Client: Which surface of the target does this minibinder cover?

Consultant: The target is a TIGR02453 family protein, and the site is a patch of strands bordered by loops and a stretch of helix. Every structure and binding outcome here is a computed prediction, with no measurement behind it.

Client: The target sequence is: MAFTGIPDEAFDFYKELAEDNSTSFWHRNRDRYEQAVREPMADLVAELSPEFGEIRMLRPQRDTRASNDKSPYKTYQGALVDLEPGLGYWLHLDADGLRATGRYYSRAPQEMAALRAVVAEEKGGELQSLVDGLEGLGHTVGGVALQTRPRGVPADHPRVRLLRHRTLDIGRSCDRTMAGRPSAAGWVAGTWRELRPTLDWLAVNVCPRARELRGAGA

The starting binder is: MLLVEKVYNSELDLTKKAKNFDAYEAEYDGKIYHLDIGKYPYGDDTKYYVSLYDKDHENIDEVILDKLR

Predicted structure:
Amino acid sequence: MAFTGIPDEAFDFYKELAEDNSTSFWHRNRDRYEQAVREPMADLVAELSPEFGEIRMLRPQRDTRASNDKSPYKTYQGALVDLEPGLGYWLHLDADGLRATGRYYSRAPQEMAALRAVVAEEKGGELQSLVDGLEGLGHTVGGVALQTRPRGVPADHPRVRLLRHRTLDIGRSCDRTMAGRPSAAGWVAGTWRELRPTLDWLAVNVCPRARELRGAGA
Amino acid sequence: MLLVEKVYNSELDLTKKAKNFDAYEAEYDGKIYHLDIGKYPYGDDTKYYVSLYDKDHENIDEVILDKLR
Repeated sequence: MAFTGIPDEAFDFYKELAEDNSTSFWHRNRDRYEQAVREPMADLVAELSPEFGEIRMLRPQRDTRASNDKSPYKTYQGALVDLEPGLGYWLHLDADGLRATGRYYSRAPQEMAALRAVVAEEKGGELQSLVDGLEGLGHTVGGVALQTRPRGVPADHPRVRLLRHRTLDIGRSCDRTMAGRPSAAGWVAGTWRELRPTLDWLAVNVCPRARELRGAGA
Repeated sequence: MLLVEKVYNSELDLTKKAKNFDAYEAEYDGKIYHLDIGKYPYGDDTKYYVSLYDKDHENIDEVILDKLR
């Protein structure tokens, strides 16, 4: 009912699953998943939902149709809030702890182009300031990025680092000791609150551009 | 077919495995290329970014794929 922390068994379950990702392991250990992972994560999500809206817990099965890796189960429990297509809050429980982030994940070339175009424009300085602020608060800026500057970007562009990014995945993690406390709910909420201005900025300035480009380029 | 797709479909030599991407080297049409394959979750699915670089590591092409070959 109330969130009391992620039990140690959740982390042990994912460590063991990573070593034997099979349907037989899953069937033998289904009660561990339900009791130690699904139920505590559902309680966490329910505690966060009044502030952040509908939070969708992902299914534990992987879609392996498009992958050479045929392991049937995710080695993490995900939950997300969709703010716009490709933009939202993310919560990730795995063998190592919890990770809470905000994400801009492109689905198509037009979404990649929209992010880069907006970052290259003068207003992209606003995003850089928001991202710098998040790094100053201890967030890590991740996502899929080019190793070098994008084609056509001058080497001395003030936002070259940010222009390399195709997706953004900004936030922080806590270890299993912290995740095991009831206060982990407040930690997730606090992390997401710090991310909100940046996600709102992306929703206002990037997502409309991506929609325009999809319509024009289709 | 995009150049990045042509190189992707050639013989790729894995040079680095990282958490969010794998890096490859390839020779295609007499030239050396570098190619990164990044992955990210999208809902319950996975999408792949493939980025192509020339021999000097300058980005020259990129594509999103729904699956790897």

Does changing binder Asn59 to Leu bring stronger binding than the start?

Consultant: No, predicted binding weakens. This loop position trades a polar amide for a hydrocarbon, but neither design can be placed reliably on the target, so contacts cannot say why. The start remains the current lead.

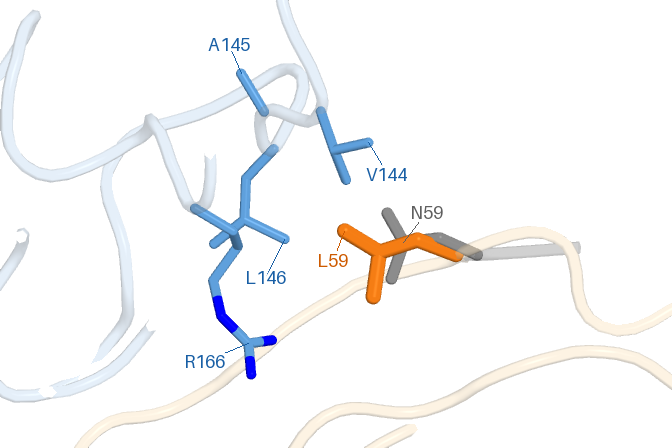
Asn59 to Leu, with the old binder laid onto the new pose, shows the old side chain in gray, the new in orange, and target Val144, Ala145, Leu146 and Arg166 in blue. These views use one predicted model apiece and draw its polar contacts as dashes; the text counts only contacts that most of the models share.

Client: Judge the Asp36 to Leu variant: does binding drop?

Consultant: Yes, it is predicted to drop. The binder's third strand loses a negative charge, but both poses are again too uncertain to interpret. The start stays.

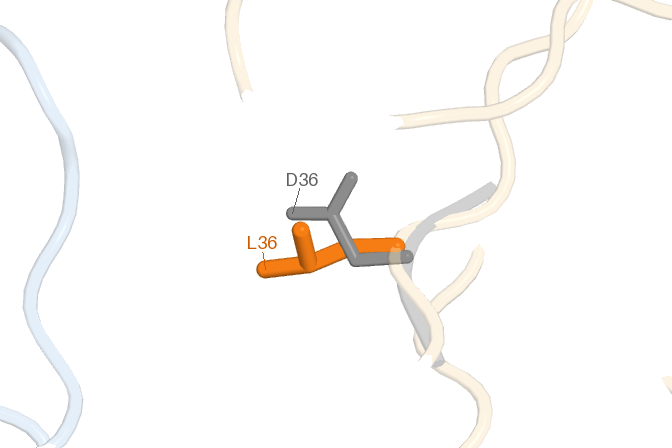
Asp36 to Leu, with the old binder laid onto the new pose, has no target residue close enough to draw.

Client: What does Pro41 to Glu do to affinity?

Consultant: It raises predicted affinity greatly, and the binder now takes a well-defined pose. Glu41, on the third strand, hydrogen-bonds to target Tyr76 and makes a backbone hydrogen bond to target Arg103. Proline restricts the backbone and lacks both an amide hydrogen and a polar side chain, so backbone and side chain may each contribute. This becomes the current lead.

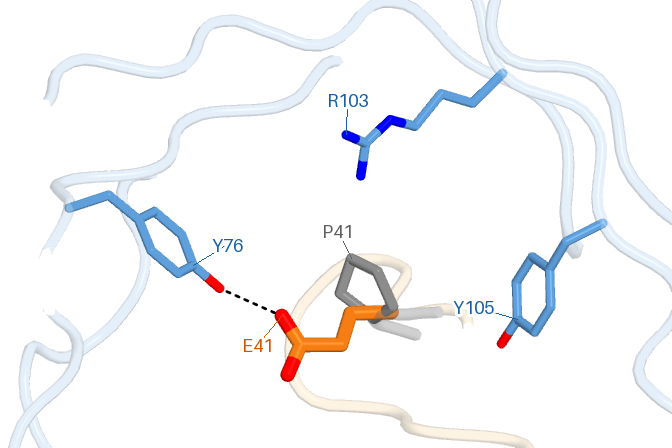
Pro41 to Glu is shown with target Tyr76, Arg103 and Tyr105.

Client: Does Phe21 to Tyr bind more strongly than the current lead?

Consultant: No, computed binding is about the same. Either ring in this binder loop rests against target Gln147, and tyrosine adds a hydrogen bond to it. Elsewhere, binder Tyr42 gains packing against target Leu80, while binder Tyr40 loses it against target Arg103. These changes may cancel out. Phe21 stays.

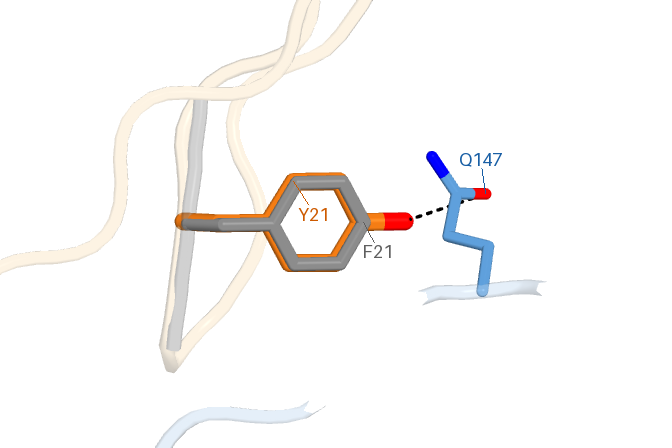
Phe21 to Tyr is shown beside target Gln147.

Client: Take Ile64 to Gly: does binding fall?

Consultant: Yes, modelled binding falls. Ile64, on the fifth strand, nestles against target Ser106, Ala108 and Met112, whereas glycine only grazes Pro109 and Met112. Binder Tyr40 and Asp45 also lose packing. Removing the branched side chain probably costs nonpolar contact and loosens the strand, so Ile64 is kept.

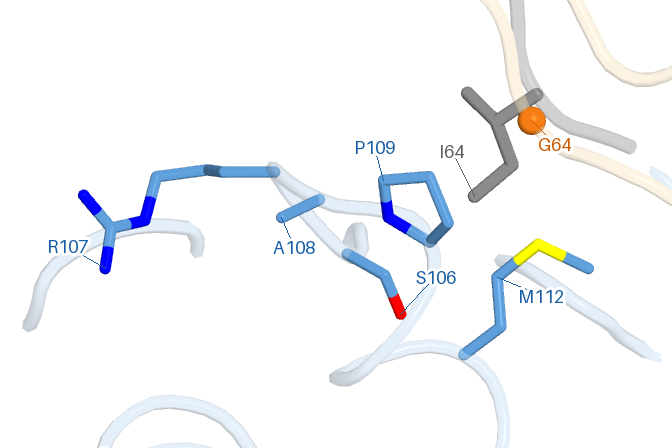
Ile64 to Gly is shown with target Ser106, Ala108, Pro109 and Met112.

Client: How does Asn59 to Trp affect affinity?

Consultant: It reduces predicted affinity sharply. In the current lead, Asn59 lies against target Leu146 and hydrogen-bonds to the backbone of target Arg151. With tryptophan, no dependable pose remains. Like leucine, it lacks the small amide that this spot seems to need, and it is not kept.

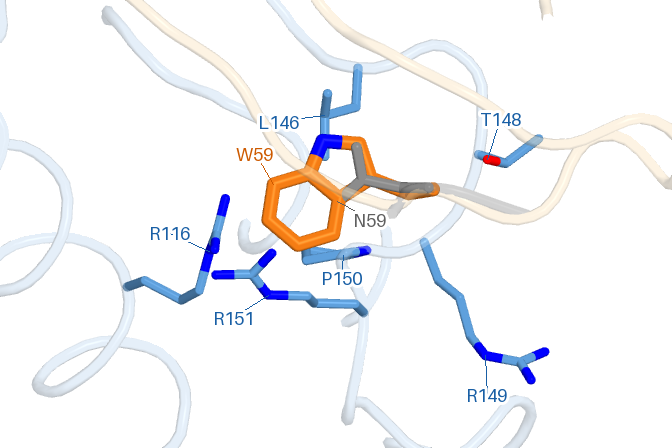
Asn59 to Trp, laid onto the earlier design's pose, appears with target Leu146, Arg149, Pro150 and Arg151.

Client: Does Asp66 to Phe strengthen binding?

Consultant: No, predicted binding is far weaker. Both residues in this binder loop merely brush target Ala66, and binder Asp44 even gains a salt bridge to target Arg59. The contacts do not explain the loss. Asp66 stays.

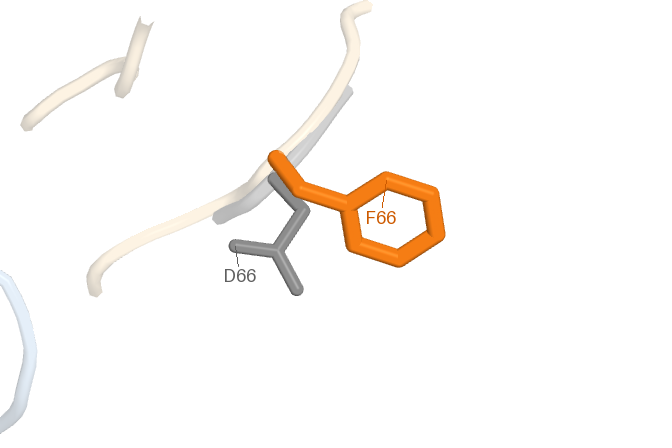
Asp66 to Phe is shown with no target residue near enough to draw.

Client: Judge His57 to Tyr: does binding drop?

Consultant: No, it is predicted to climb, and Tyr57 joins Glu41 in the current lead. This loop position keeps its backbone hydrogen bond to target Thr148, while binder Asp22 gains one to target Gln147. The ring adds no contact of its own, so the benefit may be indirect.

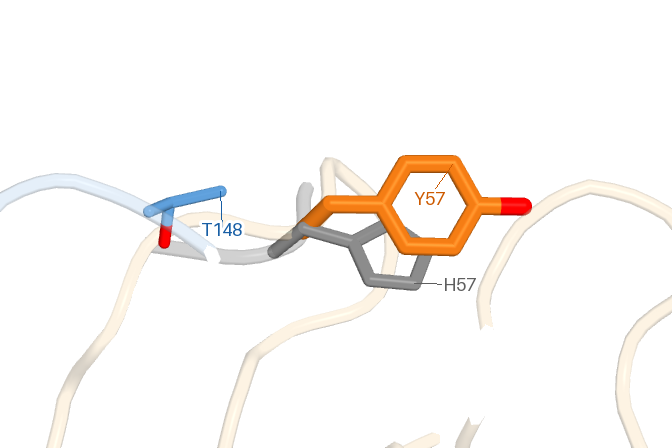
His57 to Tyr is shown beside target Thr148.

Client: What does Tyr49 to Gly do to affinity?

Consultant: It lowers computed affinity. Tyr49, on the fourth strand, hydrogen-bonds to the backbone of target Ser106 and fits against that residue, Val144, Arg166 and Thr167. Glycine hardly reaches Arg166. Binder Tyr40 shifts its contacts, and binder Asp45 and Ser51 add hydrogen bonds, but these apparently cannot replace the ring. Tyr49 stays.

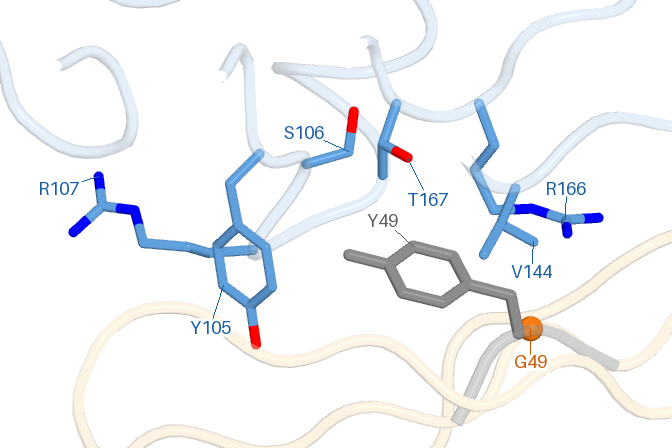
Tyr49 to Gly is shown with target Ser106, Val144, Arg166 and Thr167.

Client: Does Glu62 to Trp give stronger binding?

Consultant: No, modelled binding weakens greatly. Glu62, on the fifth strand, forms salt bridges with target Arg116 and Arg166 and leans against Met112 and Arg166. The tryptophan variant has no reliable placement, plausibly because a bulky neutral ring cannot balance those positive charges. Glu62 is retained.

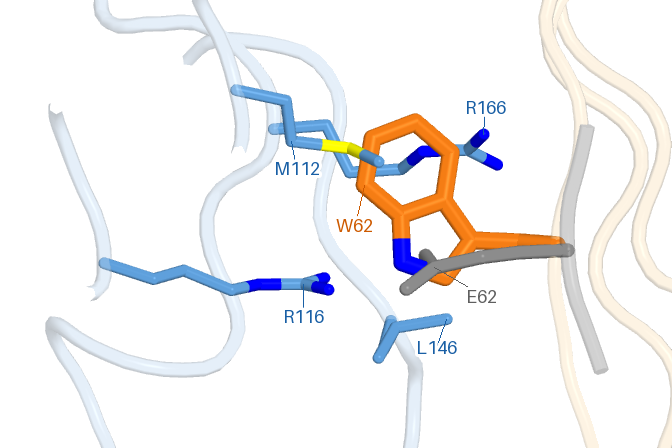
Glu62 to Trp, laid onto the earlier design's pose, appears with target Met112, Arg116, Leu146 and Arg166.

Client: Consider Asn59 to Asp: does binding decline?

Consultant: Yes, steeply in the prediction. Asn59 sits against target Leu146 and Pro150 and bonds to the Arg151 backbone, while aspartate leaves the pose uncertain. It is nearly the same size, but charged and unable to donate a side-chain hydrogen bond. Together with leucine and tryptophan, this suggests that the amide itself matters. Asn59 stays.

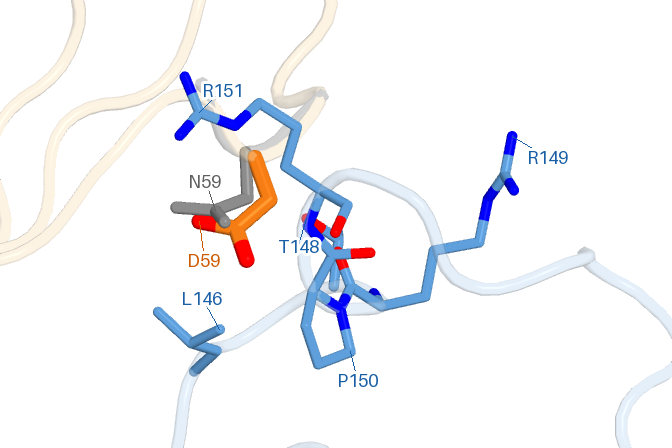
Asn59 to Asp, laid onto the earlier design's pose, appears with target Leu146, Pro150 and Arg151.

Client: What happens to affinity with Asp45 to Ser?

Consultant: Predicted affinity goes down. Asp45, on the fourth strand, presses against target Tyr105 and hydrogen-bonds to it. Serine scarcely touches it, probably being too short. Binder Asp36, Ser51 and Asp61 gain polar contacts, which seem not to compensate. The current lead stands.

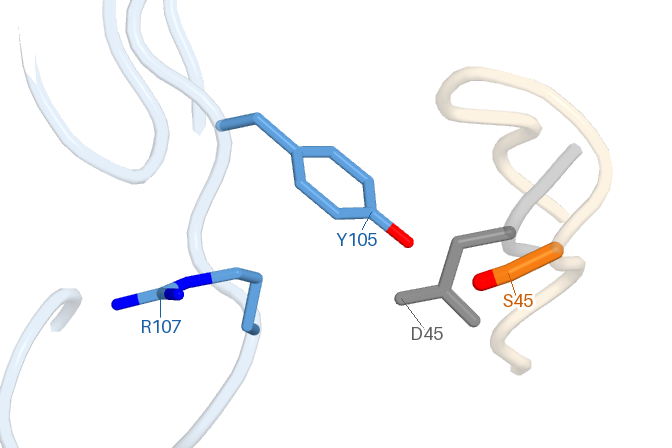
Asp45 to Ser is shown with target Tyr105 and Arg107.

Client: Does Arg69 to Thr improve binding?

Consultant: No, binding is expected to weaken. The binder's last residue loses its backbone hydrogen bond to target Asn68, leaving only a glancing contact. Around target Gln147, binder Phe21 and Asp22 lose contacts while Asp36 and Tyr57 gain them, so the cause is hard to localize. Arg69 stays.

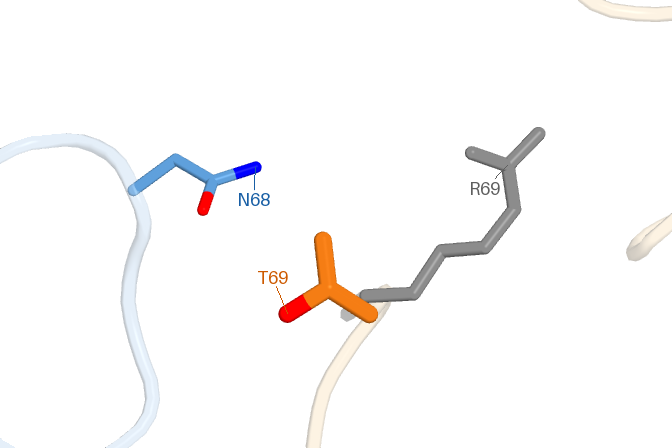
Arg69 to Thr is shown beside target Asn68.

Client: Judge Thr46 to Ile: does binding drop in this trial?

Consultant: No, predicted binding climbs substantially, making this the current lead. On the fourth strand, threonine only skims target Tyr105, and isoleucine only skims target Asp63. Binder Asn20 gains packing and a hydrogen bond at target Gly143, and binder Asp36 bonds to target Gln147, while binder Asp22, Tyr40 and Tyr42 lose hydrogen bonds. Isoleucine may change how the binder settles, but its own contacts do not explain so large a gain.

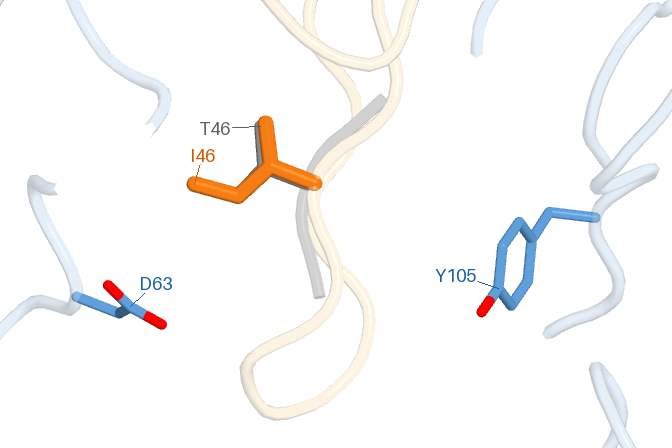
Thr46 to Ile is shown with target Asp63 and Tyr105.

Client: What does Glu58 to Asp do to affinity?

Consultant: It reduces computed affinity. Glu58 reaches from a binder loop to form a salt bridge with target Arg149, whereas aspartate just brushes target Thr148. The charge is unchanged, so the shorter reach is a likely cause, though other contacts shift too, with binder Asn20 letting go of target Gly143. Glu58 stays.

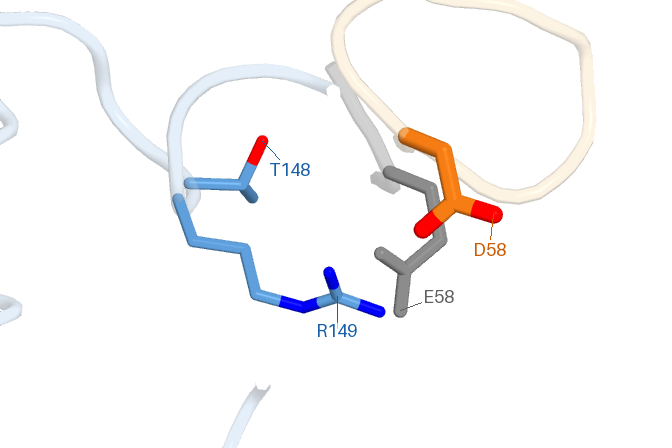
Glu58 to Asp is shown with target Thr148 and Arg149.

Client: Which design comes out best overall?

Consultant: The one with the substitutions Pro41 to Glu, His57 to Tyr and Thr46 to Ile. It has a confidently modelled interface and is predicted to bind far better than the start. Its sequence is: MLLVEKVYNSELDLTKKAKNFDAYEAEYDGKIYHLDIGKYEYGDDIKYYVSLYDKDYENIDEVILDKLR

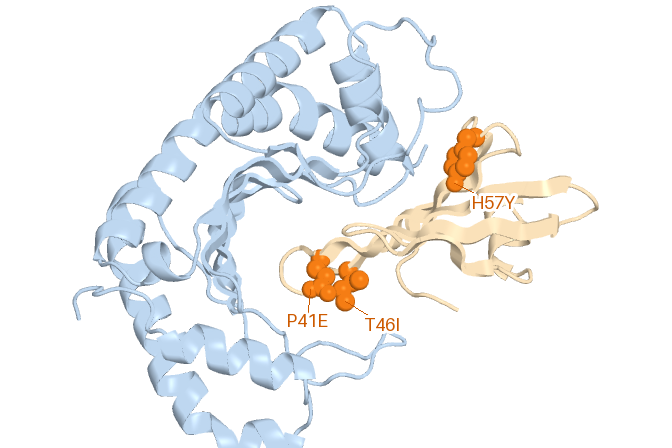
The final complex shows the target in pale blue and the binder in pale orange, with side chains that differ from the start as orange spheres.

Client: So what does this target want from a binder?

Consultant: The predictions favor acidic side chains long enough to meet their partners: binder Glu41 at target Tyr76, Asp45 at target Tyr105, Glu58 at target Arg149, and Glu62 at target Arg116 and Arg166. They also favor a small neutral amide at binder position 59, against the target's Arg151 backbone.

For packing, they prefer the binder's aromatic Tyr49 and branched Ile64. Binder Tyr40 and Tyr42 also cover target Arg103 and Tyr105, though no trial substitutes them. Binder Ile46, Tyr57, Asp66 and Arg69 are preferred for less clear reasons, while position 21 accepts Phe or Tyr.

The predictions argue against stripping packing residues down to glycine, shortening the acids at 45 and 58, replacing Asn59, or putting large hydrophobic groups in place of the acids at 36, 62 and 66.